# Side-chain swaps in a minibinder against a Rhodoferax phasin

A largely helical protein surface presents a binder with a long stretch of nonpolar side chains, interrupted by charged and polar groups. The chemical problem is to cover the nonpolar parts closely without stripping water from polar groups that then find no partner. The surface examined here belonged to a phasin family protein from Rhodoferax sp., and the sequence used may represent one domain of it.

Target sequence: MANMVEHALVATRVEVQELEDLTGQAYAGLEKLLKLNMSACREFLDESVGHVRALMAAKDVNELLSLQVGQLQALTVKSAAYGKQLFSLVSRSGVEFAQGLKVELTESRKVFSEVMDKVIENAPLGAESSIAALKKDITGLRNAIE

The starting design was a 65-residue minibinder, with two helices joined by a loop.

Starting sequence: SERLEELKEENKEKFEEFLDKIEEAIEKLESGEMPGFPIRLPFVLEMISEKLIFIQKFINELINQ

Structure prediction before any mutation:
Amino acid sequence: MANMVEHALVATRVEVQELEDLTGQAYAGLEKLLKLNMSACREFLDESVGHVRALMAAKDVNELLSLQVGQLQALTVKSAAYGKQLFSLVSRSGVEFAQGLKVELTESRKVFSEVMDKVIENAPLGAESSIAALKKDITGLRNAIE
Amino acid sequence: SERLEELKEENKEKFEEFLDKIEEAIEKLESGEMPGFPIRLPFVLEMISEKLIFIQKFINELINQ
Repeated sequence: MANMVEHALVATRVEVQELEDLTGQAYAGLEKLLKLNMSACREFLDESVGHVRALMAAKDVNELLSLQVGQLQALTVKSAAYGKQLFSLVSRSGVEFAQGLKVELTESRKVFSEVMDKVIENAPLGAESSIAALKKDITGLRNAIE
Repeated sequence: SERLEELKEENKEKFEEFLDKIEEAIEKLESGEMPGFPIRLPFVLEMISEKLIFIQKFINELINQ
């Protein structure tokens, strides 16, 4: 346990030192990425709180379905916006920093795609076309970024 | 509608757990305790995904009985 903590602290110092050695352009890109990530995270979390509270107040099945589809649509729109902003950062950045940005985007898409697949697997009758449309939008976003 | 209220009451603690978890994440984000570069959004999306999957199962249970 103490040996693992010591190794983690050393790895953290090496990563910080590598960031401090980056060019001024890469440093500016890191600041923009941190701001973009914090803003995106806050927007997703605020939307999620509203979604849960709306579900608790819902009065019938149709309202529940509408709220679920609406949340998936909102996540799709916000993920597309994040992806476009991240792609802009990649286009202006050095190769090494750009690779890190692409990894972040790829991981976010992977998680979202897995969630959509599980929701579709359990989709009630009548909601499949709406969810399929969202999946098409996500695929289009993936192709535009790659 | 009576079935919906019964199912909501049966799952009330789970709904409240999601609210607490998400609000705690917001507080950590505002205080600067969220983890560093570059993995923040995938972590948030994973937390949200647990909620979305649960809600889908909740809706399916209501529709199927």

Every verdict on binding came from a prediction of the interface, so structures and outcomes alike were computed rather than measured. Each mutant carried one swap in the binder and was compared with the working design, meaning the best design up to that point.

## 1. L41->M

The swap L41->M, near the start of the second helix, gave a higher predicted affinity. Leucine had rested against target A40, C41, F44 and Y82, and methionine kept the same partners. Elsewhere, binder I39 reached target C41, binder I63 reached target L125, and binder Q56 exchanged its packing against target N122 for a hydrogen bond to the backbone of target V119.

The longer, unbranched side chain may have fitted this mostly nonpolar pocket more easily and let the helix settle. This mutant became the working design.

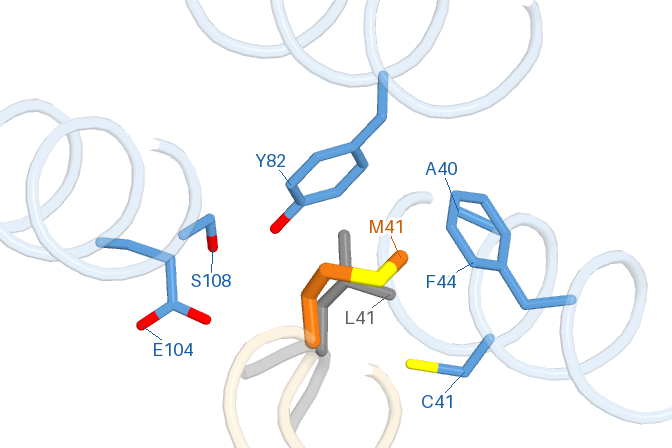
L41->M is shown with the old side chain in gray, the new one in orange, and target residues, including A40, C41, F44 and Y82, in blue. Each close-up shows one of several predicted models, with close polar atoms joined by dashes; the text follows the consensus of the predictions, so the two can differ.

## 2. I63->L

Predicted affinity was about the same after I63->L, at the far end of the second helix. Both isomers touched target V61, but leucine met target P124 in place of L125, and binder Q56 lost a hydrogen bond to the backbone of target N122. Either branching pattern appeared acceptable, and isoleucine was retained.

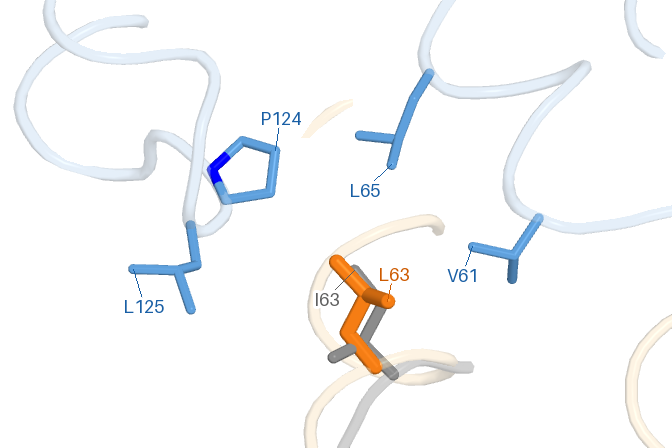
I63->L is shown beside target V61, L65, P124 and L125.

## 3. L4->E

Near the binder's N terminus, L4->E was computed to be strongly unfavorable. Leucine had lain against target K59 and D60, in a loop between helices. The mutant could not be placed reliably on the target, so no new contacts could be assigned. Loss of nonpolar packing was a plausible cause, perhaps compounded by a negative charge near target D60. The swap was discarded.

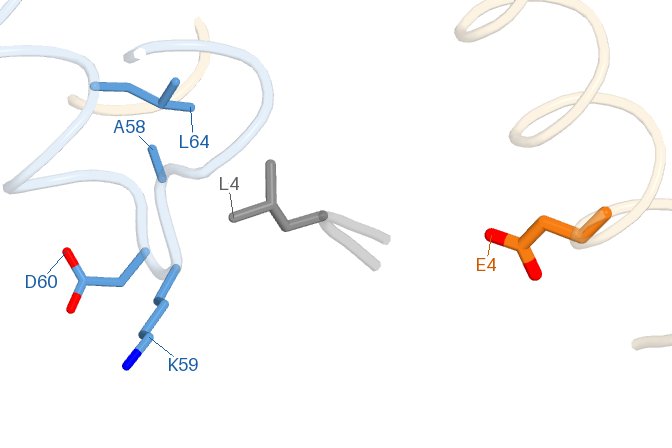
L4->E is shown near target A58, K59, D60 and L64, with the mutant laid onto the earlier design's pose.

## 4. V44->Y

The calculation was indifferent to V44->Y in the second helix. Tyrosine covered target C41 and L45, as valine had, so the ring found no additional partner. Backbone hydrogen bonds appeared from binder I39 to target N37 and from binder M41 to target E104, while binder Q56 lost its contacts with target Q68 and V119. These changes may have offset one another, and valine stayed.

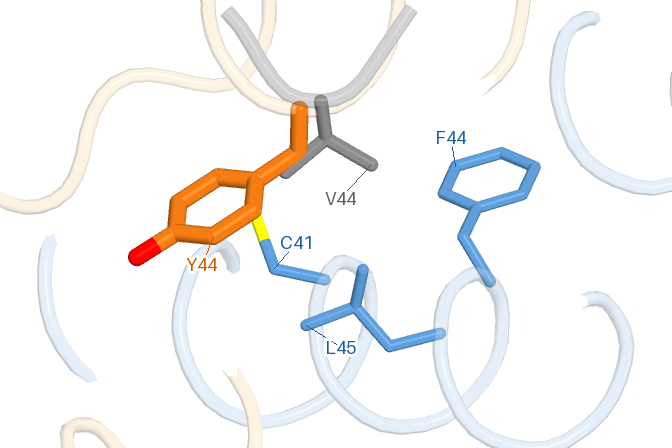
V44->Y is drawn with target C41, F44 and L45.

## 5. I22->T

In the first helix, I22->T left predicted affinity essentially unchanged. Isoleucine had spanned target L45, S48 and V49, and the smaller threonine still reached L45 and V49. Its methyl group probably preserved enough of the nonpolar contact. The swap was not carried forward.

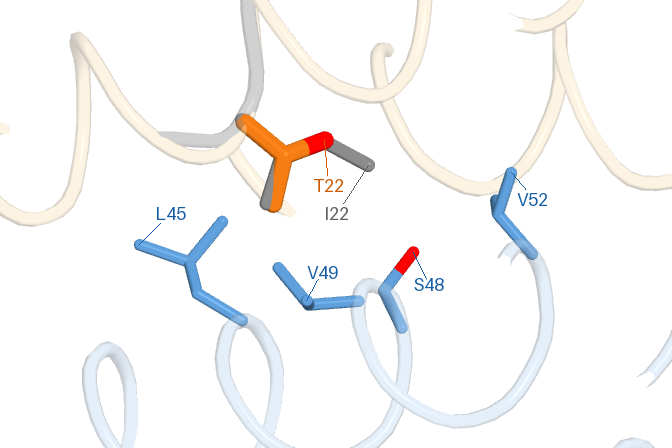
I22->T is shown against target L45, S48, V49 and V52.

## 6. S49->Y

The swap S49->Y, midway along the second helix, was computed to be neutral. Serine had touched target V115, and tyrosine extended that contact to target K118. Binder I48 and I53 gained packing against target L75 and V119, respectively, while binder I63 lost target L125. The added contact brought no clear predicted benefit, so serine remained.

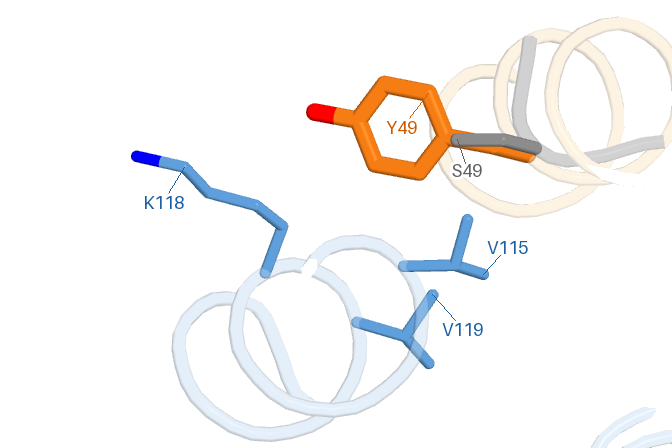
S49->Y is drawn alongside target V115, K118 and V119.

## 7. E23->V

With E23->V in the first helix, predicted affinity stayed about level. Glutamate had formed a salt bridge with target R53, whereas valine only grazed target V49. Binder P38 also gained a contact with target L34. The salt bridge may have contributed little overall, as often happens when water competes for both charges. The working design kept glutamate.

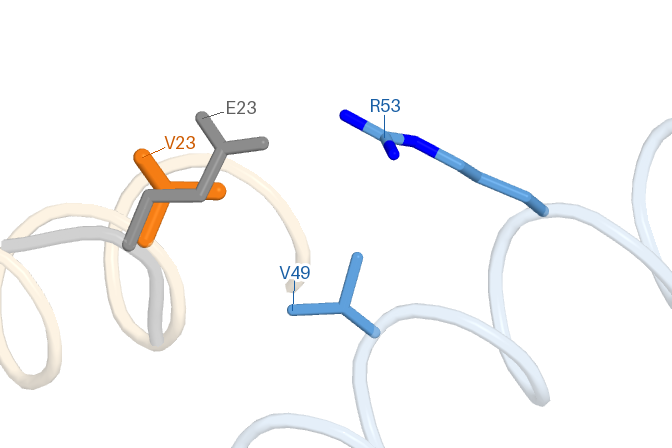
E23->V is shown with target V49 and R53.

## 8. L4->N

The calculation strongly disfavored L4->N, at the start of the first helix. In place of a complex with leucine against target K59 and D60, it returned no dependable binding arrangement. Because asparagine is uncharged, charge repulsion could not explain both this result and that of glutamate. Removal of a nonpolar side chain was the more likely common cause, and leucine was kept.

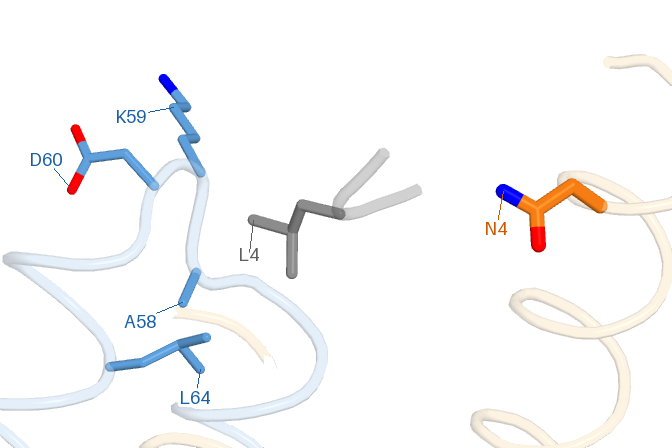
L4->N is shown on the earlier design's pose, near target A58, K59, D60 and L64.

## 9. M41->K

Predicted affinity was much lower for M41->K, early in the second helix. Methionine had occupied the pocket formed by target A40, C41, F44 and Y82, whereas lysine left those residues and made a salt bridge with target E104. The binder shifted, and its L19 lost contact with target V49 and R53.

The cost of burying a charge probably kept lysine out of the pocket, and the new ion pair did not appear to repay the lost packing. Methionine was retained.

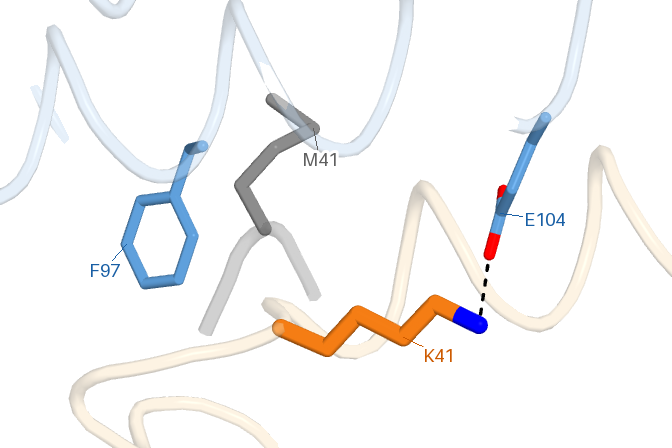
M41->K is drawn with target F97 and E104, with the old binder laid onto the new pose.

## 10. I53->L

The second-helix swap I53->L was neither favored nor disfavored by the calculation. Leucine preserved the packing against target K118 and added target V119, and a close approach between the like charges of binder E46 and target E114 disappeared. Although both changes looked helpful, they produced no clear advantage, and isoleucine stayed.

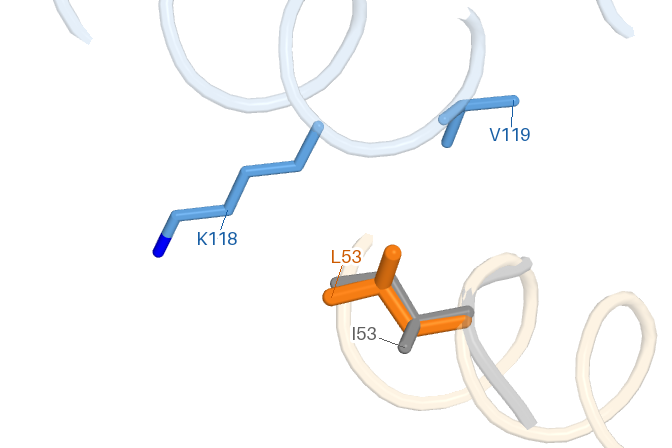
I53->L is shown next to target K118 and V119.

## 11. L4->W

At the N-terminal end of the first helix, L4->W lowered predicted affinity. Tryptophan lay against target A58 and K59, where leucine had contacted K59 and D60. The penalty was smaller than with glutamate or asparagine. Together, these mutants suggested that nonpolar character helped to hold the binder in place, and that leucine fitted the target loop better than a bulky ring. The swap was rejected.

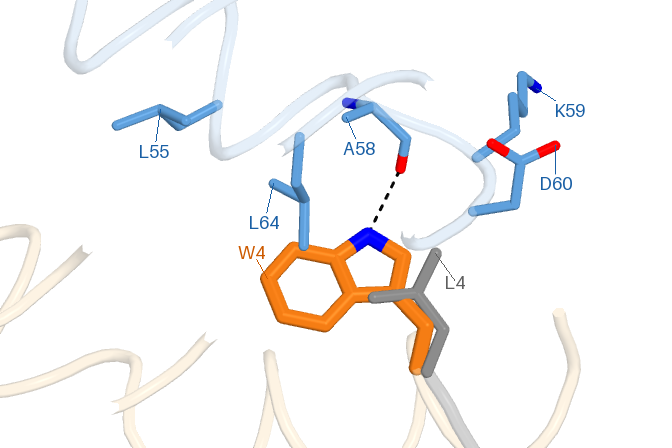
L4->W is drawn among target L55, A58, K59, D60 and L64.

## 12. F15->Y

Adding a hydroxyl group through F15->Y, in the first helix, was computed to be highly unfavorable. Phenylalanine had rested on target M56, and tyrosine touched both M56 and V52. Farther away, packing was lost between binder E30 and target R42, and between binder I39 and target C41.

The local contacts did not account for so large a penalty. One possibility was that the hydroxyl lost water beside nonpolar residues without gaining a hydrogen bond. Phenylalanine remained.

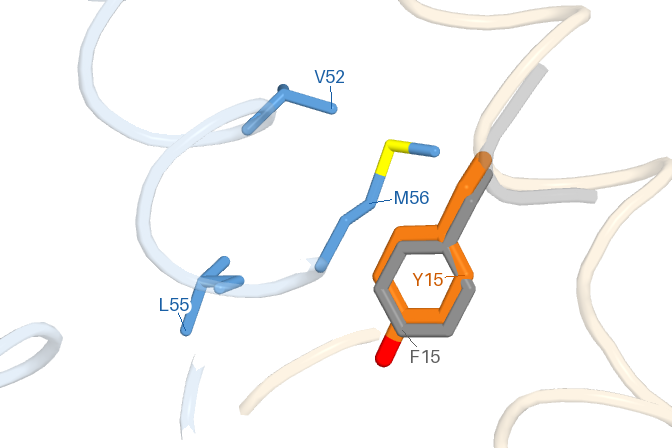
F15->Y is shown with target V52, L55 and M56.

## 13. I55->D

The mutant carrying I55->D in the second helix had a lower predicted affinity. Isoleucine had contacted target L55 and Q68, but aspartate reached only L55, and binder K51 lost its hydrogen bond to target S48. A short, charged side chain was probably a poor neighbor for the target leucine. The working design was unchanged.

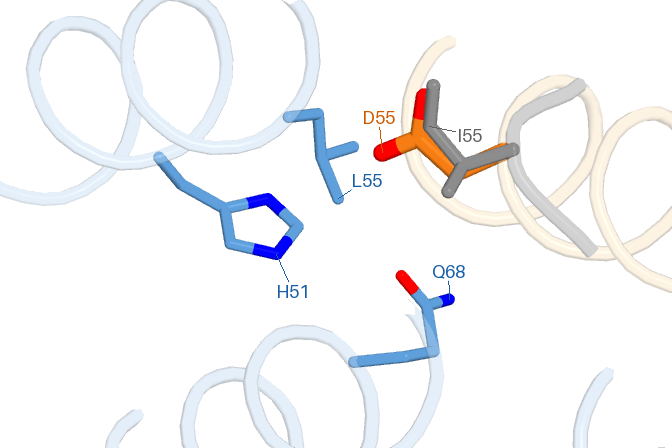
I55->D is drawn beside target H51, L55 and Q68.

## 14. L29->I

Late in the first helix, L29->I made no appreciable difference to predicted affinity. Both residues sat against target M38, C41 and R42, although binder I22 lost contact with target S48. This patch seemed to accept either aliphatic shape, and leucine was kept.

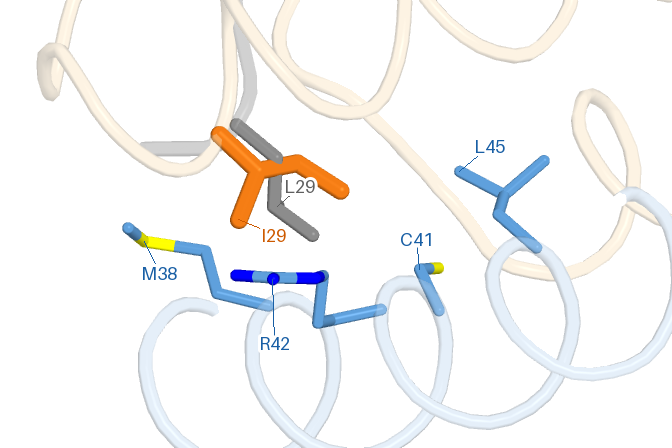
L29->I is shown against target M38, C41, R42 and L45.

## 15. I39->H

At the start of the second helix, I39->H was favored by the calculation. Isoleucine had leaned on target C41, whereas histidine formed a hydrogen bond with target E107. In the adjoining loop, binder F37 gained packing against target L33, G100 and E104. Losses included the salt bridge from binder R40 to target E104 and the contact of binder E46 with target V111.

The benefit may have come from the new hydrogen bond, the better seating of the loop, or both. This mutant, carrying H39 and M41, became the working design.

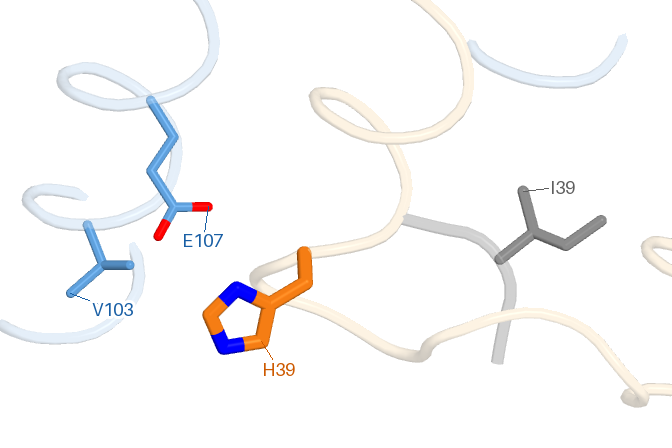
I39->H is shown near target V103 and E107, with the old binder laid onto the new pose.

## 16. K51->Q

Predicted affinity held steady with K51->Q in the second helix. Lysine had formed hydrogen bonds with target S48 and H51 while lying against target V52. Glutamine lost the bond to target H51, kept the other contacts and added a bond to the backbone of target S48. A positive charge therefore seemed unnecessary here, but the swap was not adopted.

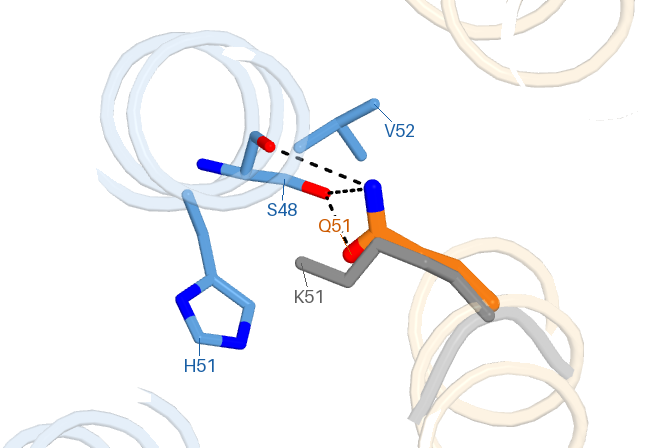
K51->Q is drawn with target S48, H51 and V52.

## 17. E16->Q

The first-helix swap E16->Q was computed to have little effect. Glutamate had only brushed target M56, and glutamine made no persistent contact with the target. The position was probably too peripheral for its charge to matter, and glutamate stayed.

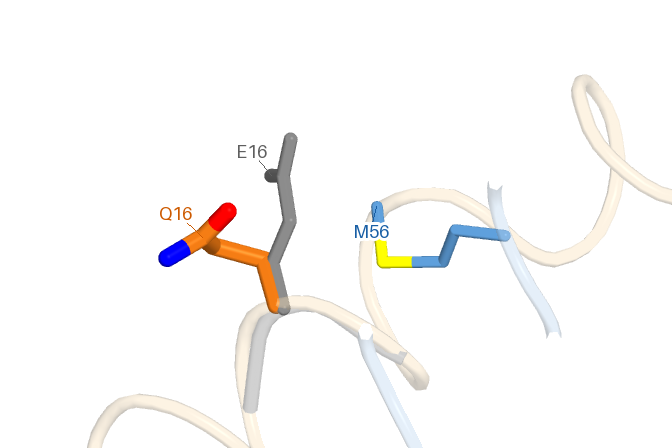
E16->Q is shown near target M56.

## 18. F37->H

In the binder's loop, F37->H was disfavored by the calculation. Phenylalanine had nestled among target L33, L34, N37, G100 and E104, whereas histidine made only glancing contact with L34 and N37. Binder P38 lost target G100 and V103, and the hydrogen bond from binder H39 to target E107 disappeared.

Despite a new backbone hydrogen bond from binder G36 to target N37, the smaller, more polar ring apparently seated the loop less well. Phenylalanine was retained.

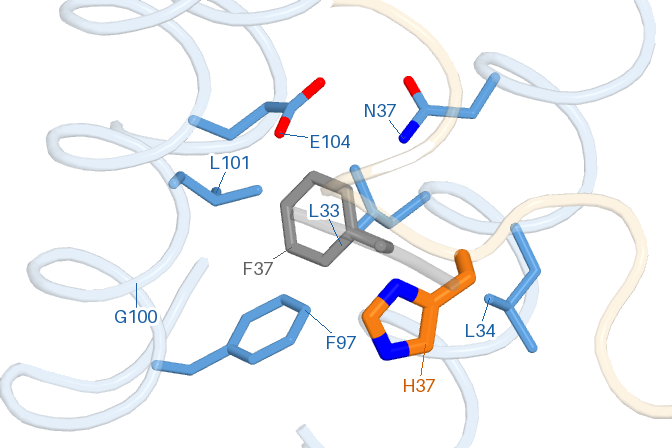
F37->H is drawn with target L33, L34, N37, F97, G100, L101 and E104.

## The resulting design and the target's preferences

The best design was mutant 15, which combined L41->M and I39->H. Its predicted affinity was much higher than that of the starting design, and its interface was modelled with confidence.

Final sequence: SERLEELKEENKEKFEEFLDKIEEAIEKLESGEMPGFPHRMPFVLEMISEKLIFIQKFINELINQ

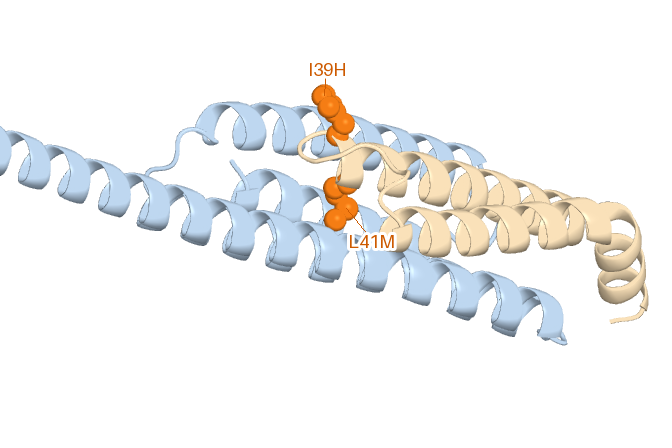
The whole final complex is shown with the target in pale blue, the binder in pale orange, and the side chains changed by I39->H and L41->M as orange spheres.

The predictions favored nonpolar anchors spread along the binder: L4 against the target loop at K59 and D60, F15 on target M56, F37 beside target L33 and L34, and I55 against target L55. The pocket lined by target A40, C41, F44 and Y82 was computed to prefer methionine at binder position 41 to the other residues tried. A polar side chain was favored at binder position 39, where histidine could form a hydrogen bond with target E107.

Binder positions 16, 22, 23, 29, 44, 49, 51, 53 and 63 each tolerated the one alternative tested, and neither added contacts nor salt bridges reliably signalled higher predicted affinity. The changes to avoid, according to the calculation, were charged or more polar side chains at the anchors, even a single hydroxyl at binder position 15, and a bulky ring at binder position 4.